# Shaping a minibinder for a DUF1858 protein

The target is a DUF1858 domain-containing protein from Planctomycetia, possibly one domain of a longer chain. Its binding site spans helices and a neighboring loop, mixing hydrophobic side chains with acidic ones.

Target sequence: MVCDEDHSIPDWILEHPETMPVFEELGFDVTCGGRYLRYVALQNGHQIDDVMRKLETAISKRRTSTENSDTLSSND

The starting design is a helical minibinder of 81 residues: SRFLRRRLREAGRAFLAGRASEEEVRAVSFSVIYEVEDDEIALYAAAALFVLFQAAQGKGSLSESIERRHEEKLNAFLASN

The two are predicted to dock like this:
């Protein structure tokens, strides 16, 4: 499932464990399952576009590292 | 890795027994996420343990559906030997 600003923080973390430290650093409640990310960002004084950029960066860094490791390990 | 996976397993079991400390859960969860590259089951379990622990401490509330899905990730790791 592709996560966006209309998913909750626990849903984001469930799909992308690497986002958990990002939310913790932003001070967002990682257990807030009743609100979409865009509402949590607004309530904490953050712009949703900035939050989305940080999350996507963490996902991208993890994916690149994983793909390189898989490529070196796979011979089929 | 193998050390971090063992630490995560111990922390996960301690959490289920009601004995986990916040310091150890945070330390192992973040270390696994930052340092383990080739074990997706461990990565999902590390994040799940942190979220479940925070919820148990009363920081917020998870829906039953979301809580169950995180529990499934943790339990899959603990069942994997």

Every structure and binding effect described here is computed, and none is measured in a laboratory. Each trial makes substitutions in the parent sequence, meaning the best binder so far.

1. What is the expected affinity change for A47K+G60K+R69M? Binder A47 rests on target P17, G60 hydrogen-bonds through its backbone to target T31, and R69 meets target D11 and L14. A large decrease. No reliable binding pose emerges. Lysine may be too bulky for position 47, though any of the substitutions could be responsible.

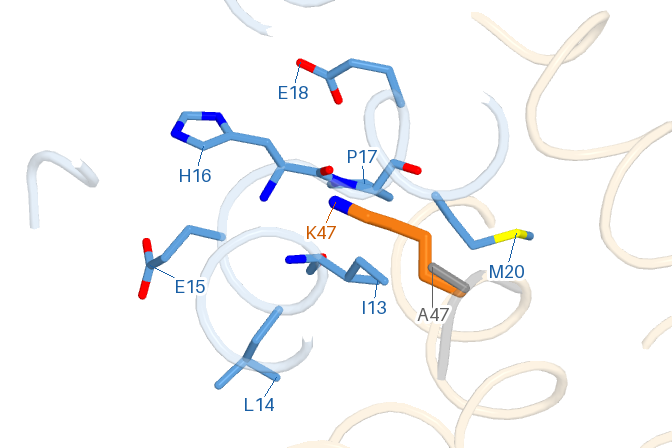
A47K overlaid on the parent pose near target I13, P17 and M20, with the old side chain gray, the new one orange and target residues blue. Here and below, any dashes link polar atoms that lie close in one sampled model; the text goes by what most predictions agree on, which may be fewer bonds.

2. Is L43T+S63F+H70F predicted to bind less or more avidly than the parent sequence? Binder L43 touches target P17, S63 has no stable partner, and H70 contacts target I13, L14 and the P10 backbone. More avidly, so this becomes the parent sequence. T43 stays on target P17, F63 reaches target G33 and G34, and F70 covers target P10, I13 and L14. Added hydrophobic contact plausibly outweighs the histidine's lost hydrogen bond.

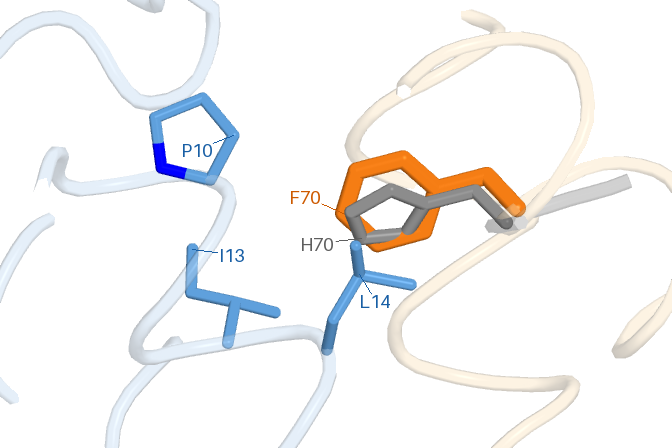
H70F beside target P10, I13 and L14.

3. What does Y44W+A47V+L62Y do to predicted affinity? Binder Y44 and A47 lie against target P17, and L62 against target P10 and T31. It lowers it sharply. The binder can no longer be placed with confidence. Every replacement is larger than the original, which suggests crowding.

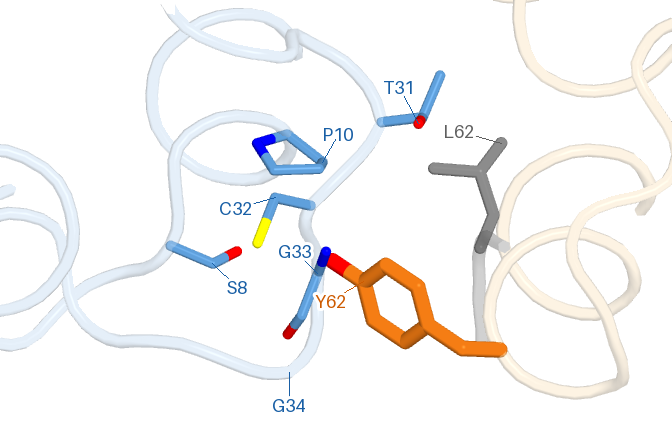
L62Y overlaid on the parent pose near target P10, T31 and G33.

4. True or false: E37P+Y44H+F63P is predicted to outperform the parent sequence? Binder E37, Y44 and F63 touch target R62, P17 and the G33–G34 pair, respectively. True, and these substitutions carry forward. The P37 backbone hydrogen-bonds to target R62, H44 adds a hydrogen bond to the target's L14 backbone, and P63 retains target G33. Binder E40 also gains a salt bridge to target R62, while I33 loses its backbone bond there. The new polar contacts may together explain the gain.

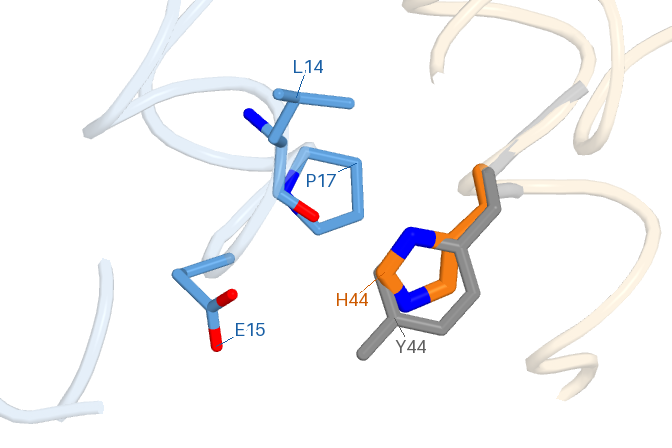
Y44H beside target L14, E15 and P17.

5. What affinity change is expected from S29A+S61D+R69L? Binder S29 grazes target M20, S61 grazes target T31 and G33, and R69 touches target L14 while pairing with E15. None to speak of, so the parent sequence stays. A29 and D61 remain peripheral, and L69 keeps target L14. The salt bridge seems dispensable, unless a new backbone bond between binder L62 and target T31 compensates.

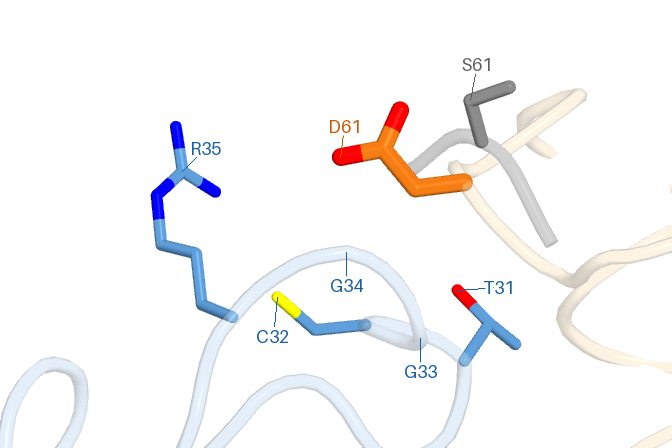
S61D beside the target stretch from T31 to R35.

6. Should we expect A47F+F50L+L62T to bind less or more avidly? Binder A47 sits on target P17, F50 on target M20, E24 and V30, and L62 on target P10 and T31. Far less avidly, with no dependable pose. A larger residue at position 47 again accompanies the loss, hinting at limited room, although shrinking F50 and L62 could also matter.

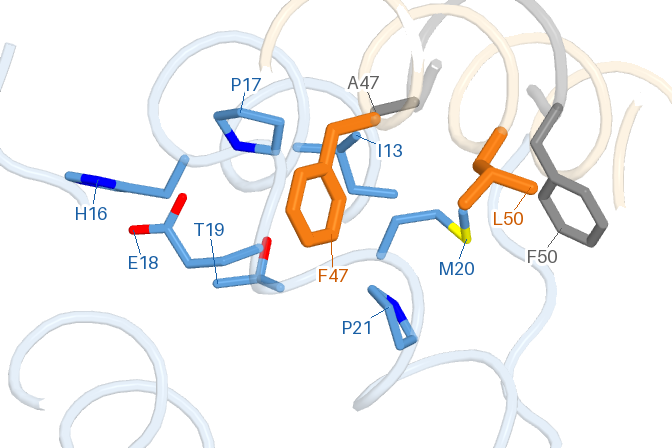
A47F+F50L overlaid on the parent pose near target I13, P17 and M20.

7. What does T43R+F50Y+P63S do to modelled affinity? Binder T43 hydrogen-bonds to target R62, F50 covers target M20, E24 and V30, and P63 meets target G33. It lowers it. R43 forms a salt bridge with target E18 but approaches the like-charged target R62, Y50 adds a hydrogen bond to target E24, and S63 loses steady contact. Releasing that loop contact may cost more than the new bonds return.

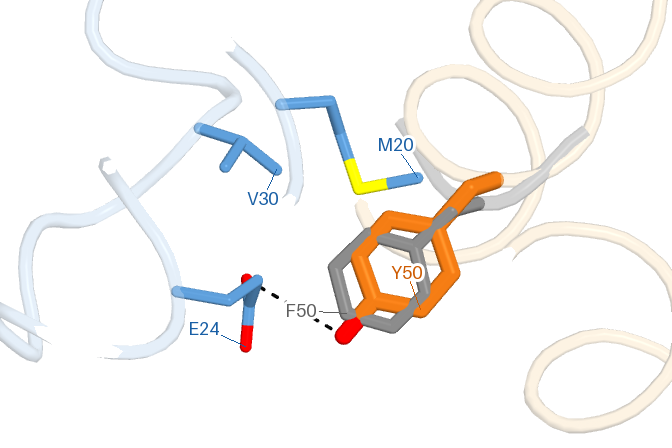
F50Y beside target M20, E24 and V30.

8. True or false: F30M+I33D+L62I should beat the parent sequence in computed binding? Binder F30 and I33 share target M20 and P21, while L62 touches target P10 and T31. False, it falls far short. M30 and I62 keep their partners, but D33 leaves the hydrophobic patch to pair with target R62. Binder Y34 loses target P21, and E40 loses its salt bridge. Placing a charge where isoleucine covered nonpolar surface is a likely cause.

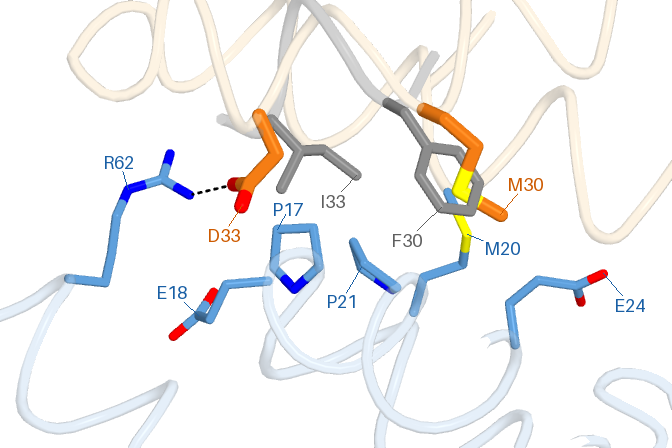
F30M+I33D with target E18, M20, P21 and R62.

9. What is the expected affinity change for P37K+T43R+F50Y? Binder P37 and T43 hydrogen-bond to target R62, and F50 lies across target M20, E24 and V30. Essentially none. K37 preserves the backbone bond, while R43 and Y50 repeat their contacts from trial 7. That points toward P63S as the earlier liability, although P37K could be compensating here.

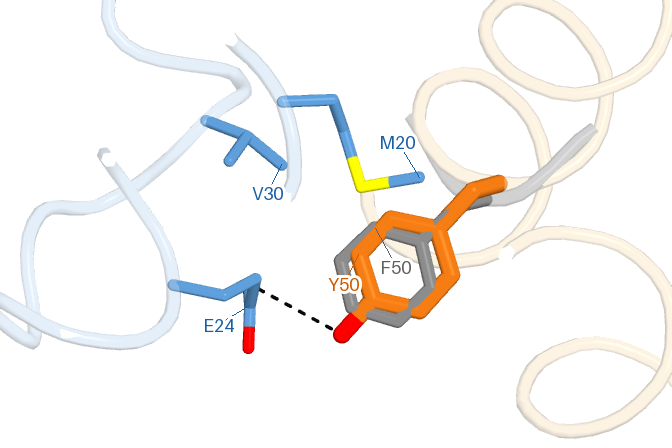
F50Y with target M20, E24 and V30.

10. Is A55G+P63Y+F70E predicted to bind less or more avidly? Binder A55 brushes target T31, P63 touches target G33, and F70 spans target P10, I13 and L14. Much less avidly. G55 remains marginal, Y63 finds no lasting partner, and E70 keeps only target L14. A carboxylate is probably a poor match for this hydrophobic patch, and glycine may also weaken the binder's helix.

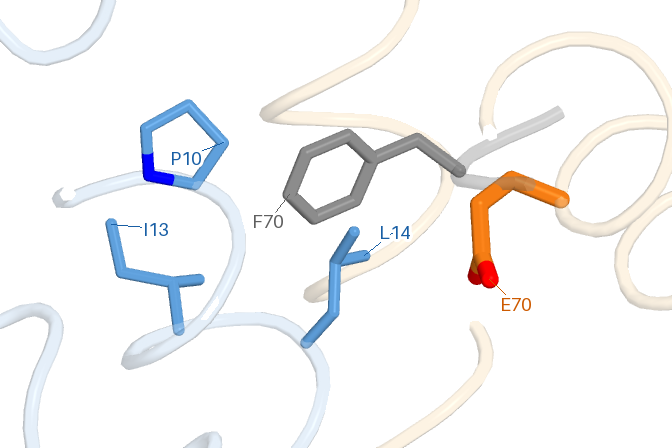
F70E beside target P10, I13 and L14.

11. What does F50Y+A55S+R69K do to predicted affinity? Binder F50 covers target M20, E24 and V30, A55 skims target T31, and R69 engages target L14 and E15. Nothing meaningful. Y50 again hydrogen-bonds to target E24, S55 stays marginal, and K69 keeps target L14 without the salt bridge. Tyrosine seems tolerated at position 50, probably because it preserves the ring.

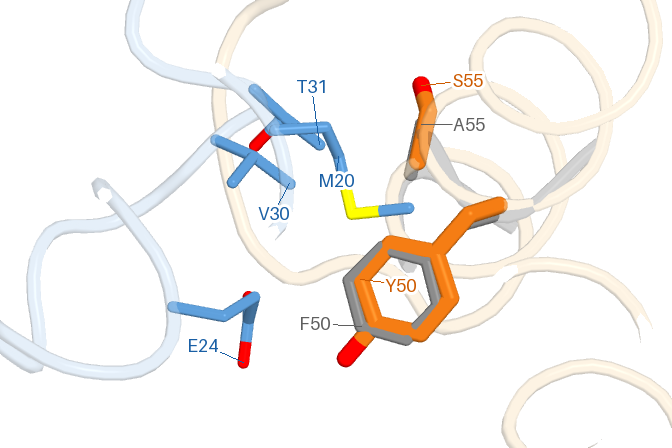
F50Y+A55S with target M20, E24, V30 and T31.

12. True or false: P37K+T43R+H44Y is expected to outperform the parent sequence? Binder P37 and T43 engage target R62, while H44 contacts target P17 and the L14 backbone. False, the two roughly tie. K37 keeps the backbone bond, and R43 sits by both target E18 and R62, where attraction and repulsion may cancel. Y44 retains target P17 and hydrogen-bonds to the target's E15 backbone, apparently doing much the same job as histidine.

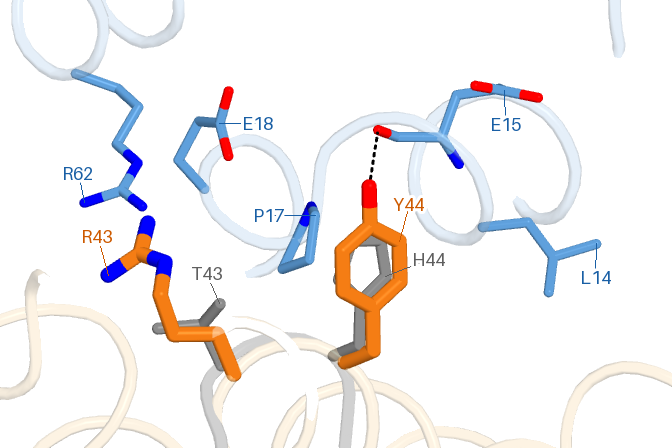
H44Y+T43R with target L14, E15, P17, E18 and R62.

13. What affinity change is expected for S29I+D38H+V51S? Binder S29 only brushes target M20, and D38 target T66 and S69, whereas V51 nestles against target I13 and V30. A large decrease, leaving no trustworthy pose. V51S is the natural suspect because it puts a small polar group at a hydrophobic contact, but it is not tested alone.

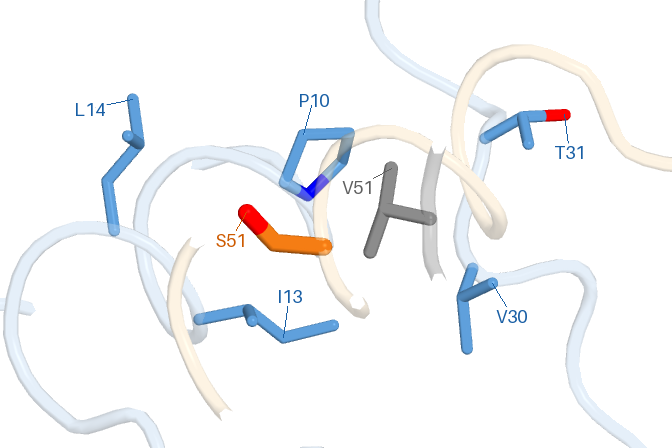
V51S overlaid on the parent pose near target I13, V30 and T31.

14. Does E40W+S61Y+F70I bind less or more avidly in the prediction? Binder E40 pairs with target R62, S61 skims target T31 and G33, and F70 covers target P10, I13 and L14. Less avidly. W40 leans on target R62 without a salt bridge, and Y61 reaches target G34. I70 holds only target L14, and binder V51 loses target V30. Isoleucine seems to lack the reach of the phenyl ring.

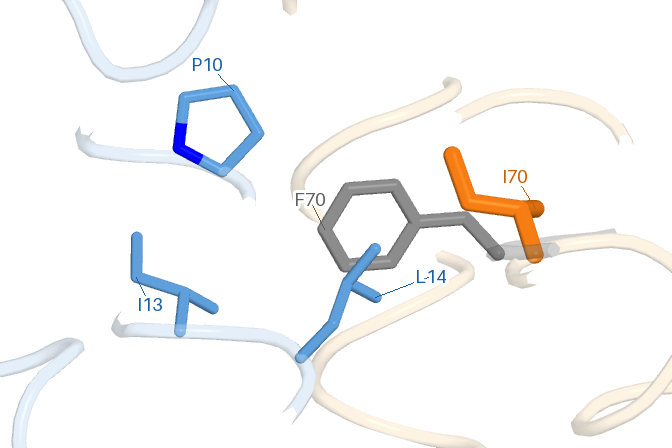
F70I beside target P10, I13 and L14.

15. What does K59I+F70W+K73P do to computed affinity? Binder K59 grazes target D29 and T31, F70 sits on target P10, I13 and L14, and K73 grazes that same leucine. It lowers it greatly. I59 loses its faint contacts, but W70 and P73 keep their partners, so contacts explain little. Proline may disrupt the binder's fourth helix, or tryptophan may fit less well.

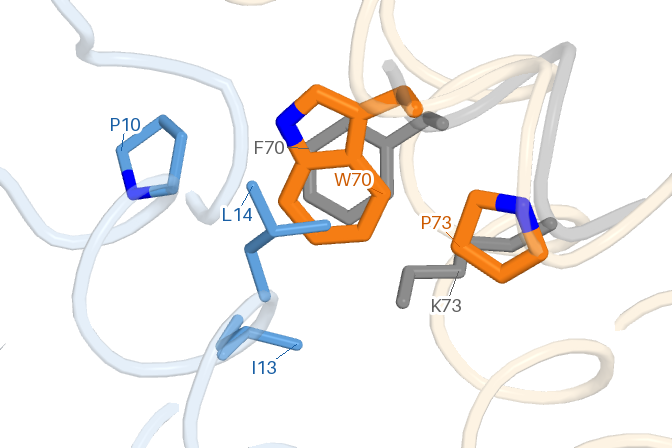
F70W+K73P with target P10, I13 and L14.

16. True or false: H44V+P63Q+F70I is predicted to outbind the parent sequence? Binder H44 engages target L14 and P17, P63 meets target G33, and F70 spans target P10, I13 and L14. False, it underperforms badly. Q63 gains a hydrogen bond to the target's G33 backbone, but V44 loses its hydrogen bond and scarcely reaches target P17, and I70 again keeps only target L14. Removing both aromatic rings probably leaves too much surface uncovered.

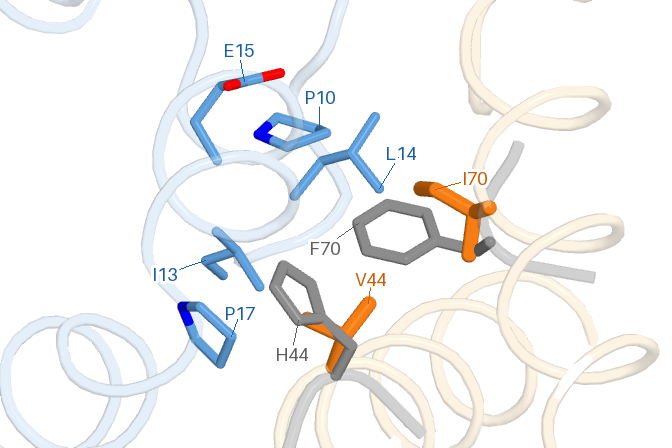
F70I+H44V with target P10, I13, L14 and P17.

17. What is the expected affinity change for T43W+V51H+L62N? Binder T43 hydrogen-bonds to target R62, V51 touches target I13 and V30, and L62 touches target P10 and T31. A large decrease. W43 lies on target P17 and R62. H51 and N62 hydrogen-bond to the target loop's backbone but give up target I13 and P10, respectively. Those bonds may not repay the lost hydrophobic packing and the cost of burying polar groups.

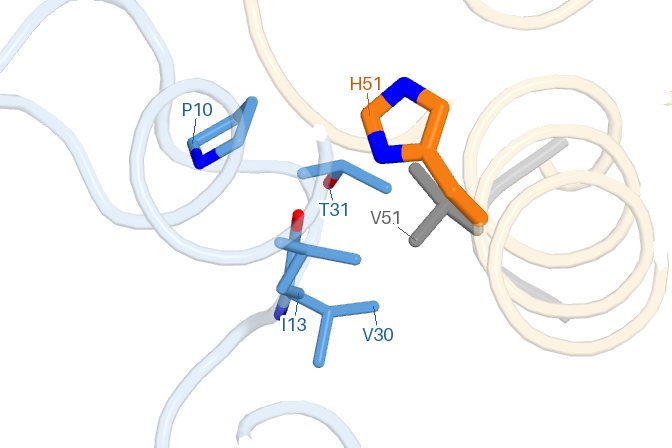
V51H beside target P10, I13, V30 and T31.

The best design overall comes from trial 4 and carries E37P+L43T+Y44H+S63P+H70F relative to the start. It is predicted to bind far better than the starting design, with a confidently modelled interface.

Final sequence: SRFLRRRLREAGRAFLAGRASEEEVRAVSFSVIYEVPDDEIATHAAAALFVLFQAAQGKGSLPESIERRFEEKLNAFLASN

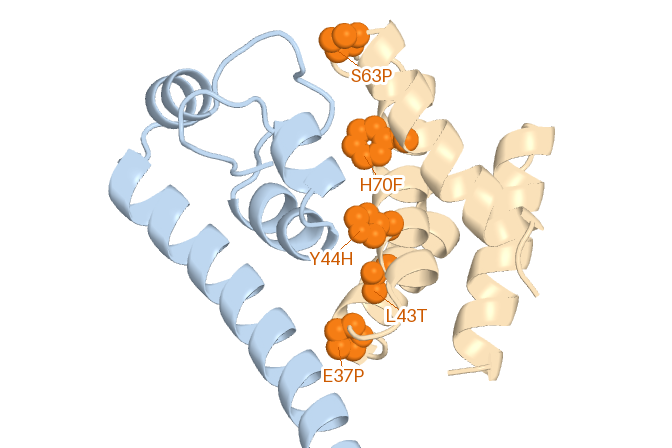
The final complex, with the target pale blue, the binder pale orange and side chains that differ from the start as orange spheres.

The predictions favor a binder that closely covers the target's hydrophobic surface. That means phenylalanine at binder position 70 over target P10, I13 and L14, and phenylalanine or tyrosine at 50 over target M20 and V30. Nonpolar binder residues F30, I33, V51 and L62 complete the cover, with a small alanine at 47 against target P17. Around this core, the predictions favor a hydrogen-bonding ring, histidine or tyrosine, at binder position 44, a loop contact such as P63 on target G33, and polar partners for target R62. Binder positions 37, 43 and 69 appear more forgiving.

Because substitutions come in groups, these individual preferences are inferences. The predictions argue against bulk at binder position 47, polar or charged replacements at 33, 51, 62 or 70, losing the ring at 70, and proline within the fourth helix. An extra hydrogen bond is not expected to make up for lost hydrophobic contact on this target.